The target is the YCII-related domain-containing protein from Nocardioides.

Target sequence: MPQYVVFSVDDEDQWERSDDATRQQTYDADERFLSLLKERGGKVVGGADLTHSREGRVLVAGDDGMSVTEGPYAESVEQLTGFYIVEAADLETVVDAARLMLEGHGRLEIRPRPDRDYS

Starting nanobody, numbered sequentially along the chain: QVQLVESGGGSVQAGGSLRLSCAASGSTDDIQVMAWFRQAPGKGREGVAVISFSTYYADAVKGRFTISQDNAKNTLYLQMNSLKPEDTAMYYCAAAELYIVEGYGSLPDKYDYWGQGTQVTVSS

Co-folded model of the target and the binder:
Amino acid sequence: MPQYVVFSVDDEDQWERSDDATRQQTYDADERFLSLLKERGGKVVGGADLTHSREGRVLVAGDDGMSVTEGPYAESVEQLTGFYIVEAADLETVVDAARLMLEGHGRLEIRPRPDRDYS
Amino acid sequence: QVQLVESGGGSVQAGGSLRLSCAASGSTDDIQVMAWFRQAPGKGREGVAVISFSTYYADAVKGRFTISQDNAKNTLYLQMNSLKPEDTAMYYCAAAELYIVEGYGSLPDKYDYWGQGTQVTVSS
């Protein structure tokens, strides 16, 4: 079954300041995504949530060699906060389910994995 | 449909160790998450450790307990070291077909299948 990665991109400072009710809204949105994905024959096969980008490192090759800086990489208030790896029949199945996830996230990016045997 | 059967419980003195096992049978390929819960007399069922593609532990057991699984044998384990009287409880194996968002891993209502439990008694 084909695999896809669903990246979440959120305001991580807002997440750190959020109360339990706000966090529950995000968790519930993820659950609605996962539930609809399962109903459509998909499943989660991997994923992780991430710490704040300030705990990360950015490595960049330059003319004078490699540079390493602390995050974030992007010039946005929204940064990569986590991802799921999922199996589904096609991309549209993932997209349809992921609409429910937007109720708890700022932005999602969905990318197919290369066609390989990941089972 | 999945059946879970726990074993390995018993009585041990404080500071001792036990290893619990949970044998899973049936439609085990559909399982996304497994966990150990415990329930002391007169208390609610509380999460102990959760395993999916990563592991999580309750604060009370962190560093002392290790959750693991052997996919070839469809068996979940809980290695319990440095046991304390407070660890005395009925221990339950649980499984879910739906991946559980990490903030919800300790909620019993998120799990679809449960074993009958195995008793662990830690004397001082």
């Amino acid at each position: 079954m084909p695999q896809y990665v669903v990246f979440s991109v959120d305001d991580e400072d807002q997440w750190e300041r959020s109360d339990d009710a706000t966090r529950q809204q995000t968790y519930d949105a993820d659950e609605r995504f996962l539930s609809l994905l399962k109903e459509r024959g998909g499943k989660v096969v991997g994923g992780a949530d991430l710490t704040h980008s300030r705990e990360g490192r950015v490595l960049v090759a330059g003319d004078d060699g490699m540079s390493v800086t602390e995050g974030p990489y992007a010039e946005s208030v929204e940064q990569l906060t986590g991802f799921y790896i999922v199996e589904a029949a096609d991309l549209e199945t993932v997209v349809d389910a992921a609409r429910l996830m937007l109720e708890g996230h700022g932005r999602l990016e969905i990318r197919p994995r290369p066609d390989r045997d990941y089972s | 449909q999945v059946q879970l059967v726990e074993s390995g419980g018993g009585s041990v003195q404080a500071g001792g160790s036990l290893r619990l096992s949970c044998a899973a049978s049936g439609s085990t390929d559909d399982i996304q998450v497994m966990a150990w819960f415990r329930q002391a007399p007169g208390k609610g069922r509380e999460g102990v450790a959760v395993i999916s593609f990563s592991t999580y532990y309750a604060d009370a057991v962190k560093g002392r307990f290790t959750i693991s699984q052997d996919n070839a044998k469809n068996t979940l384990y809980l290695q319990m070291n440095s046991l304390k009287p407070e660890d005395t409880a009925m221990y339950y194996c649980a499984a879910a077909e739906l991946y559980i968002v990490e903030g919800y891993g300790s909620l019993p209502d998120k799990y679809d299948y449960w074993g009958q439990g195995t008793q662990v008694t830690v004397s001082s």

All structures and binding outcomes described here come from computation, and none has been measured.

The first step, Gln32Asn in the nanobody's CDR1, makes binding far less likely, by the model. Gln32 forms a hydrogen bond with the backbone of target Val44, a strand residue. Asparagine has the same amide on a side chain one carbon shorter, so it may fall short of that backbone, although the variant cannot be placed reliably enough to tell. The starting sequence remains the working design.

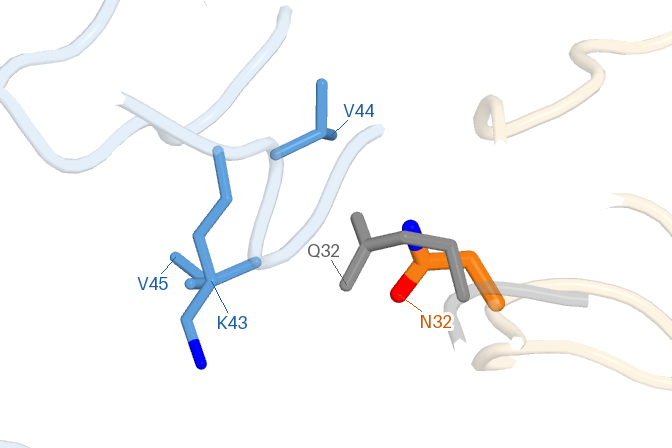
Gln32Asn, with the old side chain in gray, the new one in orange, and target Lys43, Val44 and Val45 in blue. These views use one predicted model apiece and draw its polar contacts as dashes; the description keeps to bonds found in a majority of the models.

Glu97Asp, in CDR3, leaves predicted binding about the same. Glu97 makes a salt bridge to Lys38 on a target helix, whereas the shorter aspartate keeps the negative charge but only grazes that lysine. The ion pair therefore seems to contribute little, as is common when water competes for the charges. Glu97 is retained.

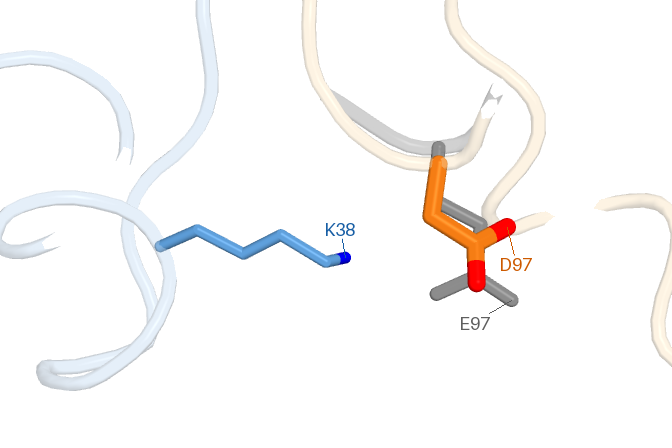
Glu97Asp, shown with target Lys38.

With Val101Lys, also in CDR3, the modelled interaction gets much stronger. Valine rests against the target's helical residues Tyr27, Asp30 and Glu31. In the variant the nanobody shifts, and lysine lies along target strand residues Ala48, Gly82, Phe83 and Tyr84, with a hydrogen bond to Ser8 and a backbone hydrogen bond to Tyr84. A long aliphatic chain ending in an amine plausibly offers both the packing and the polar reach that this site favors.

The shift also changes neighboring contacts, which may share in the gain. Binder Tyr99 leaves target Leu34 to sit against Gly47 and hydrogen-bond to its backbone, and binder Ile100 meets target Glu31. Meanwhile, binder Phe53 and Leu98 lose touch with target Gly47 and Lys38, respectively. Val101Lys becomes part of the working design.

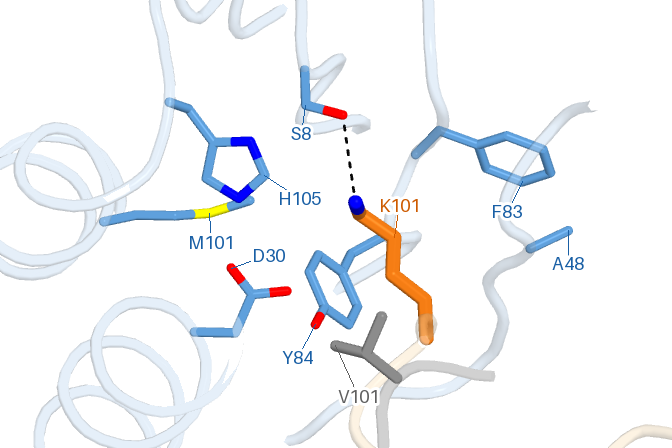
Val101Lys, with the old binder overlaid on the new pose and target Ser8, Asp30, Ala48, Phe83, Tyr84, Met101 and His105 drawn.

The next step, Leu107Gln in CDR3, gives a nanobody predicted to bind more weakly. Leucine leans on target Tyr27, and glutamine keeps that contact while adding a hydrogen bond to target Gln24. Elsewhere, however, binder Lys101 loses target Ser8 and Gly82, binder Ile100 leaves target Glu31, and binder Glu102 approaches the similarly charged Asp49 of the target. These changes in the loop may outweigh the new bond. Leu107 stays.

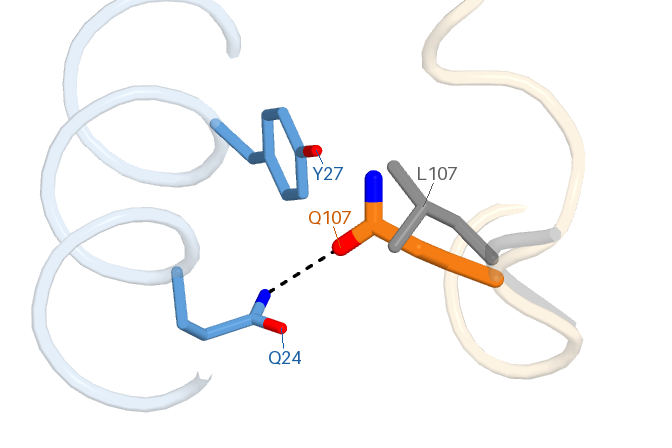
Leu107Gln beside target Gln24 and Tyr27.

Gly103Tyr makes no appreciable difference to the modelled interaction. This CDR3 glycine only brushes target Tyr27, and tyrosine does no more despite its large ring. The position appears to lie at the edge of the interface, where extra aromatic surface finds little to cover. The mutation is not carried forward.

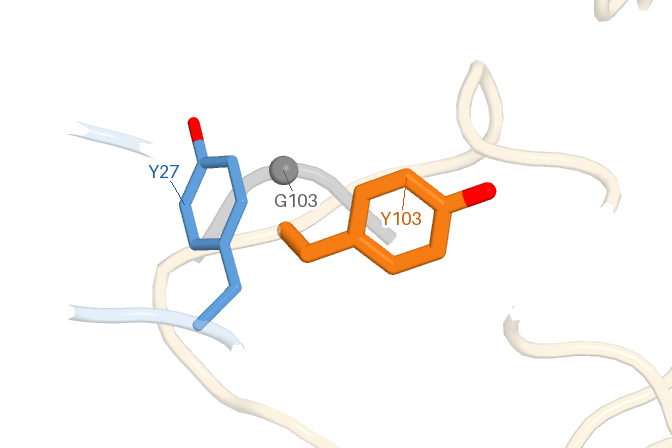
Gly103Tyr, shown with target Tyr27.

The Leu107Ile variant is expected to be a weaker binder than the working design. Both isomers rest on target Tyr27, and binder Tyr99 gains a contact with target Val44, so the contacts do not explain the decline. Since glutamine also fares worse, leucine's particular shape may matter here in addition to its hydrophobicity. Leucine is again kept.

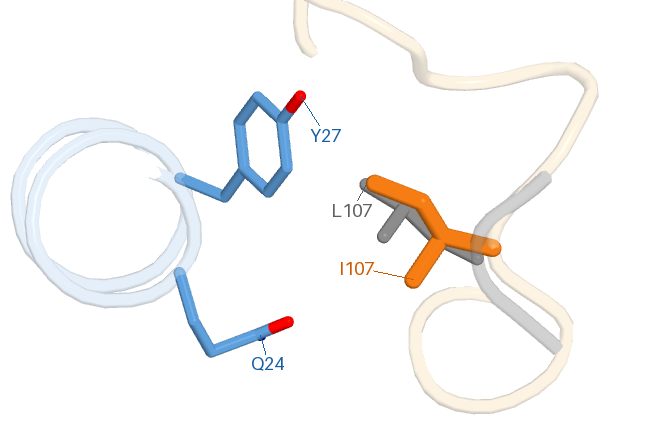
Leu107Ile beside target Gln24 and Tyr27.

After Tyr99Ser in CDR3, the nanobody is predicted to bind far worse. Tyrosine lies against target Gly47 and Tyr84 and hydrogen-bonds to the Gly47 backbone, while serine makes only glancing contact with target Leu34, Val44 and Tyr84. Binder Lys101 also exchanges its bond to target Ser8 for a salt bridge to Asp30. Serine preserves a hydroxyl, but the ring is probably needed both to fill the space and to carry that group to the strand. Tyr99 is retained.

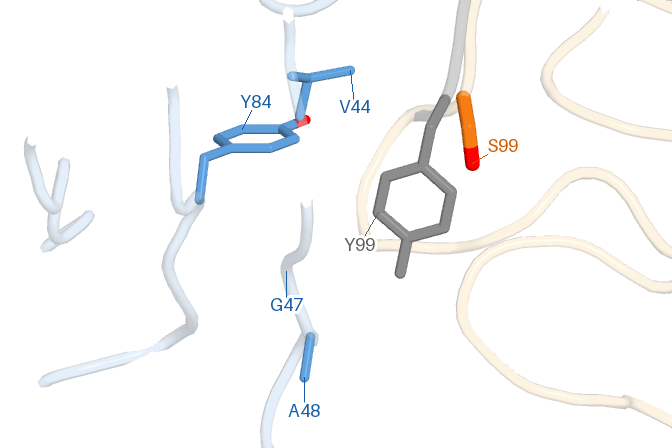
Tyr99Ser among target Val44, Gly47, Ala48 and Tyr84.

Lys101Ile makes the modelled interaction much weaker. The nanobody moves again: residue 101 gives up target Ser8 and the surrounding strand surface, and settles on the helix at Tyr27, Asp30, Glu31 and Leu34, much as valine does. Binder Tyr99 also loses its hold on target Gly47. The similar behavior of valine and isoleucine suggests that a short, branched, nonpolar side chain cannot anchor the loop against the strands. The working design keeps Lys101.

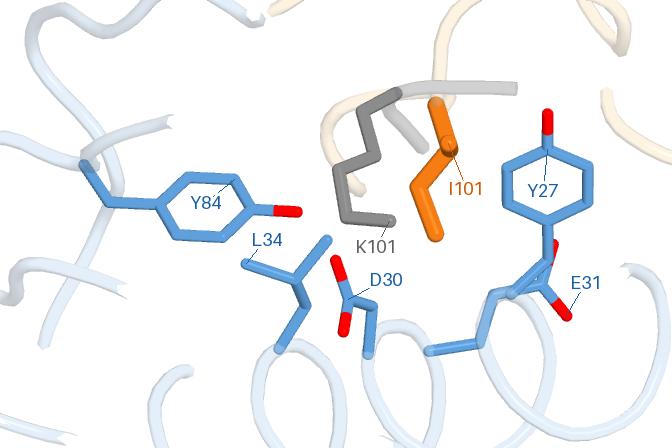
Lys101Ile, with the old binder overlaid on the new pose and target Tyr27, Asp30, Glu31, Leu34 and Tyr84 drawn.

With Ile100Asn in CDR3, the nanobody is about as likely to bind as before, by the model. Isoleucine sits against target Asp30 and Glu31. Asparagine instead contacts target Tyr27 and Leu34 and hydrogen-bonds to Tyr84 and the Tyr27 backbone, while binder Lys101 gains a salt bridge to target Asp30. The new polar interactions may only repay the cost of removing water from these groups. Ile100 remains in place.

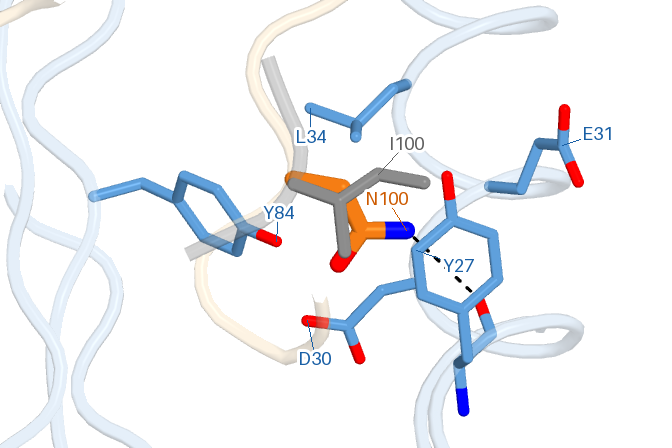
Ile100Asn among target Tyr27, Asp30, Glu31, Leu34 and Tyr84.

Tyr99Arg is expected to yield a far weaker binder. Arginine is long and can donate hydrogen bonds, yet it reproduces neither tyrosine's bond to the target Gly47 backbone nor its close packing, and merely skims target Leu34, Val44 and Tyr84. A new salt bridge between binder Lys101 and target Asp30 does not compensate. Length alone thus seems a poor substitute for a rigid phenol ring, and the mutation is dropped.

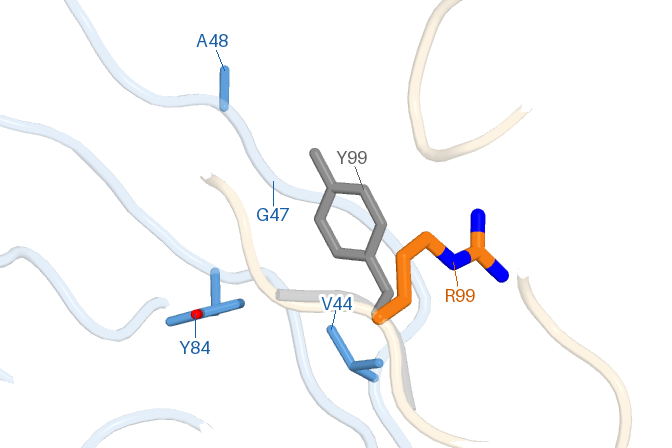
Tyr99Arg, shown with target Val44, Gly47, Ala48 and Tyr84.

In CDR2, Phe53Arg leaves the nanobody much less likely to bind, by the model. Phenylalanine covers target Val44, Val45 and Gly46, a nonpolar stretch of strand well suited to a flat ring. The arginine variant has no dependable modelled placement, so its contacts are unknown, but burying a charge on this patch would probably be costly. Phe53 is kept.

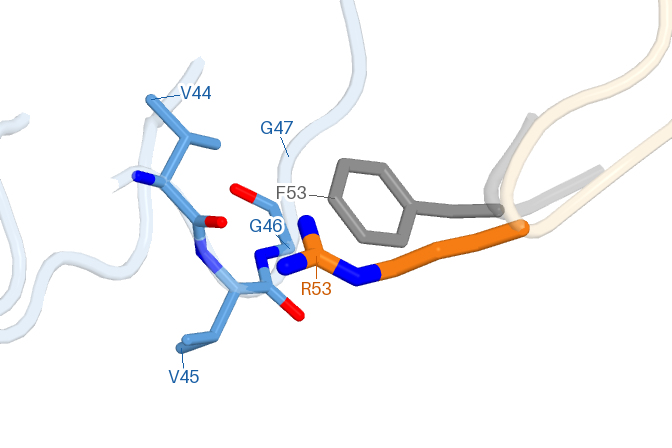
Phe53Arg, with the variant overlaid on the earlier design's pose and target Val44, Val45, Gly46 and Gly47 drawn.

With Lys110Asn, near the end of CDR3, the modelled interaction gets far weaker. Lysine forms salt bridges with Asp28 and Glu31 on the target helix and also lies against Glu31. The shorter, neutral asparagine contacts target Tyr27 instead, and binder Lys101 loses target Ser8 and Gly82. The positive charge likely complements this acidic face and may help position the rest of the loop. Lys110 stays.

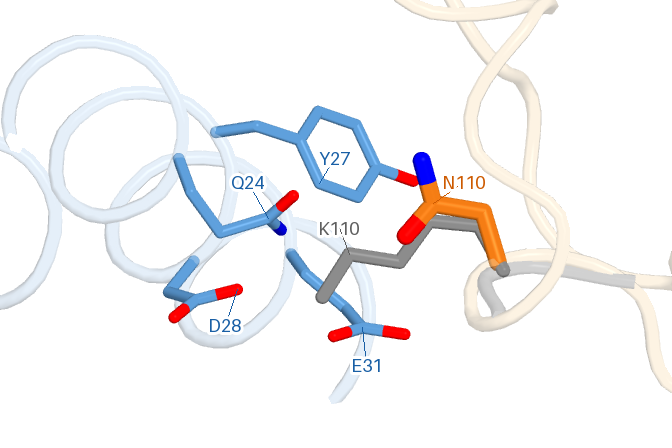
Lys110Asn beside target Gln24, Tyr27, Asp28 and Glu31.

A nanobody carrying Tyr99Glu is predicted to bind much more weakly. Tyrosine's packing and its bond to target Gly47 give way to faint contact with target Leu34 and Tyr84, and binder Gln32 loses its bond to the target Val44 backbone. Small polar, basic and acidic replacements all fare badly at position 99, which points to the loss of tyrosine itself as the cause, though none separates the ring's contribution from that of its hydrogen bond. The working design is unchanged.

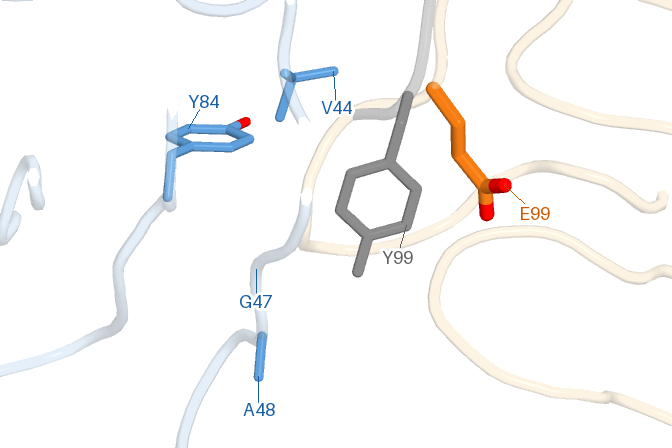
Tyr99Glu among target Val44, Gly47, Ala48 and Tyr84.

Asp109Glu, in CDR3, makes binding less likely, by the model. Aspartate sits close to target Asp28, an apparently unfavorable pairing of negative charges. Glutamate no longer makes that approach and has only marginal contact with target Gln24. The contacts leave the decline unexplained, and they show that relieving an apparent repulsion need not improve a prediction. Asp109 is retained.

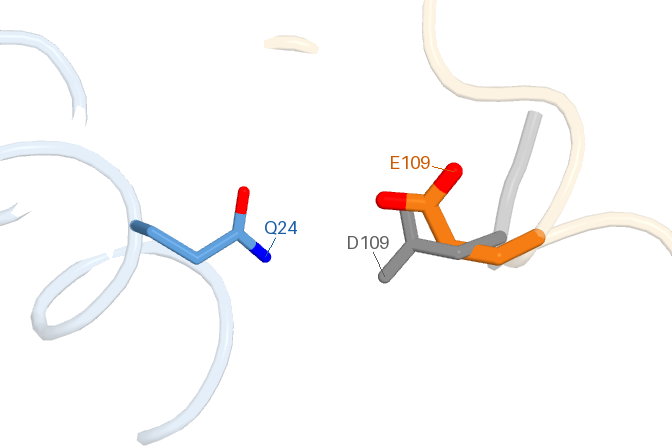
Asp109Glu, shown with target Gln24.

The Lys110Leu variant is expected to be a much weaker binder. Leucine cannot form lysine's salt bridges to target Asp28 and Glu31, and the model settles on no reliable arrangement of the complex. Polar and nonpolar neutral replacements both do poorly, which suggests that charge is what matters here. The working design keeps Lys110.

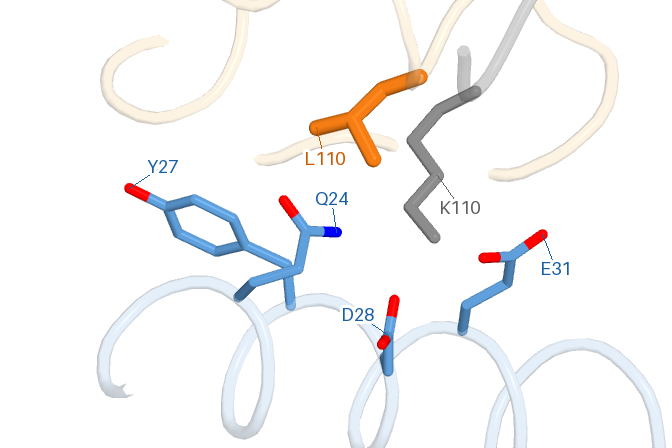
Lys110Leu beside target Gln24, Tyr27, Asp28 and Glu31.

Gly103Phe leaves predicted binding essentially unchanged. Glycine's light touch on target Tyr27 is lost, and phenylalanine finds no consistent partner on the target. Binder Lys101 gains a salt bridge to target Asp30 without net benefit. As with tyrosine, the ring seems to be tolerated because it stays largely outside the interface. The working design keeps glycine.

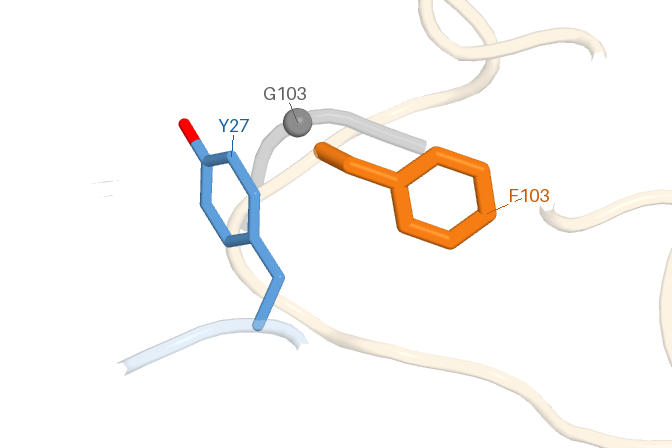
Gly103Phe, shown with target Tyr27.

With Glu102Ser in CDR3, the nanobody is predicted to bind more tightly. Glutamate rests on target Tyr27 but brings its negative charge near target Asp30. The small, neutral serine instead sits against target Asp49. Relief of charge repulsion in this acidic neighborhood is a plausible reason for the gain, although the smaller size may also help. Glu102Ser joins the working design.

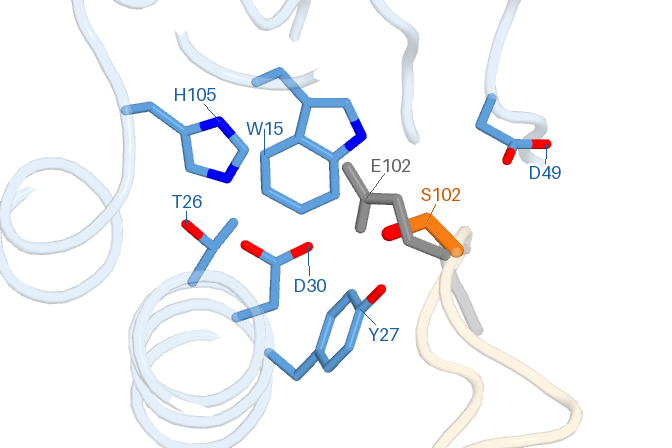
Glu102Ser among target Trp15, Thr26, Tyr27, Asp30, Asp49 and His105.

The best design overall is Val101Lys + Glu102Ser. It is predicted to bind far better than the starting nanobody, and its interface is modelled with confidence.

Final sequence: QVQLVESGGGSVQAGGSLRLSCAASGSTDDIQVMAWFRQAPGKGREGVAVISFSTYYADAVKGRFTISQDNAKNTLYLQMNSLKPEDTAMYYCAAAELYIKSGYGSLPDKYDYWGQGTQVTVSS

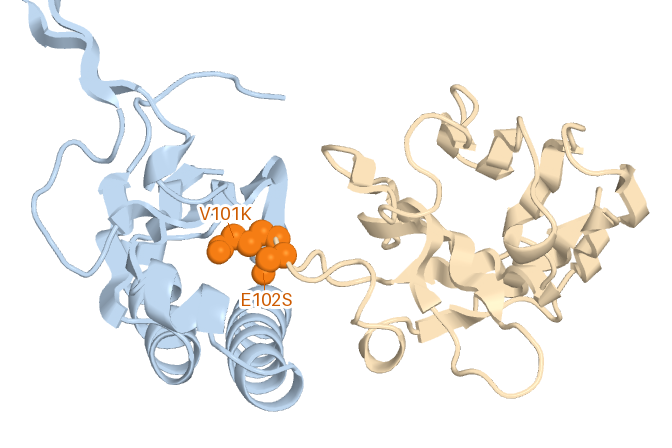
The whole final complex, with the target in pale blue, the nanobody in pale orange, and the side chains introduced by Val101Lys + Glu102Ser as orange spheres.

Against this target, the predictions favor a binder that grips the strands while complementing the acidic helix. On the strands, they favor a long, amine-tipped lysine at 101 that reaches target Ser8, lies along Ala48 and Gly82 to Tyr84, and makes backbone hydrogen bonds to Asp49 and Tyr84. Alongside it, they call for tyrosine at 99 against target Gly47 and Tyr84, a nonpolar ring at 53 over target Val44 to Gly46, and glutamine's full reach at 32 for the target Val44 backbone. On the helix, they favor a positive charge at 110 for target Asp28 and Glu31 and leucine at 107 for target Tyr27. A small neutral residue suits 102, near target Asp30 and Asp49.

The predictions disfavor branched nonpolar residues at 101, loss of tyrosine at 99, arginine at 53, a shorter amide at 32, a neutral residue at 110 and glutamate at 102. Even conservative swaps at 107 and 109 weaken modelled binding, whereas the mutations tried at 97, 100 and 103 are tolerated but bring no predicted gain.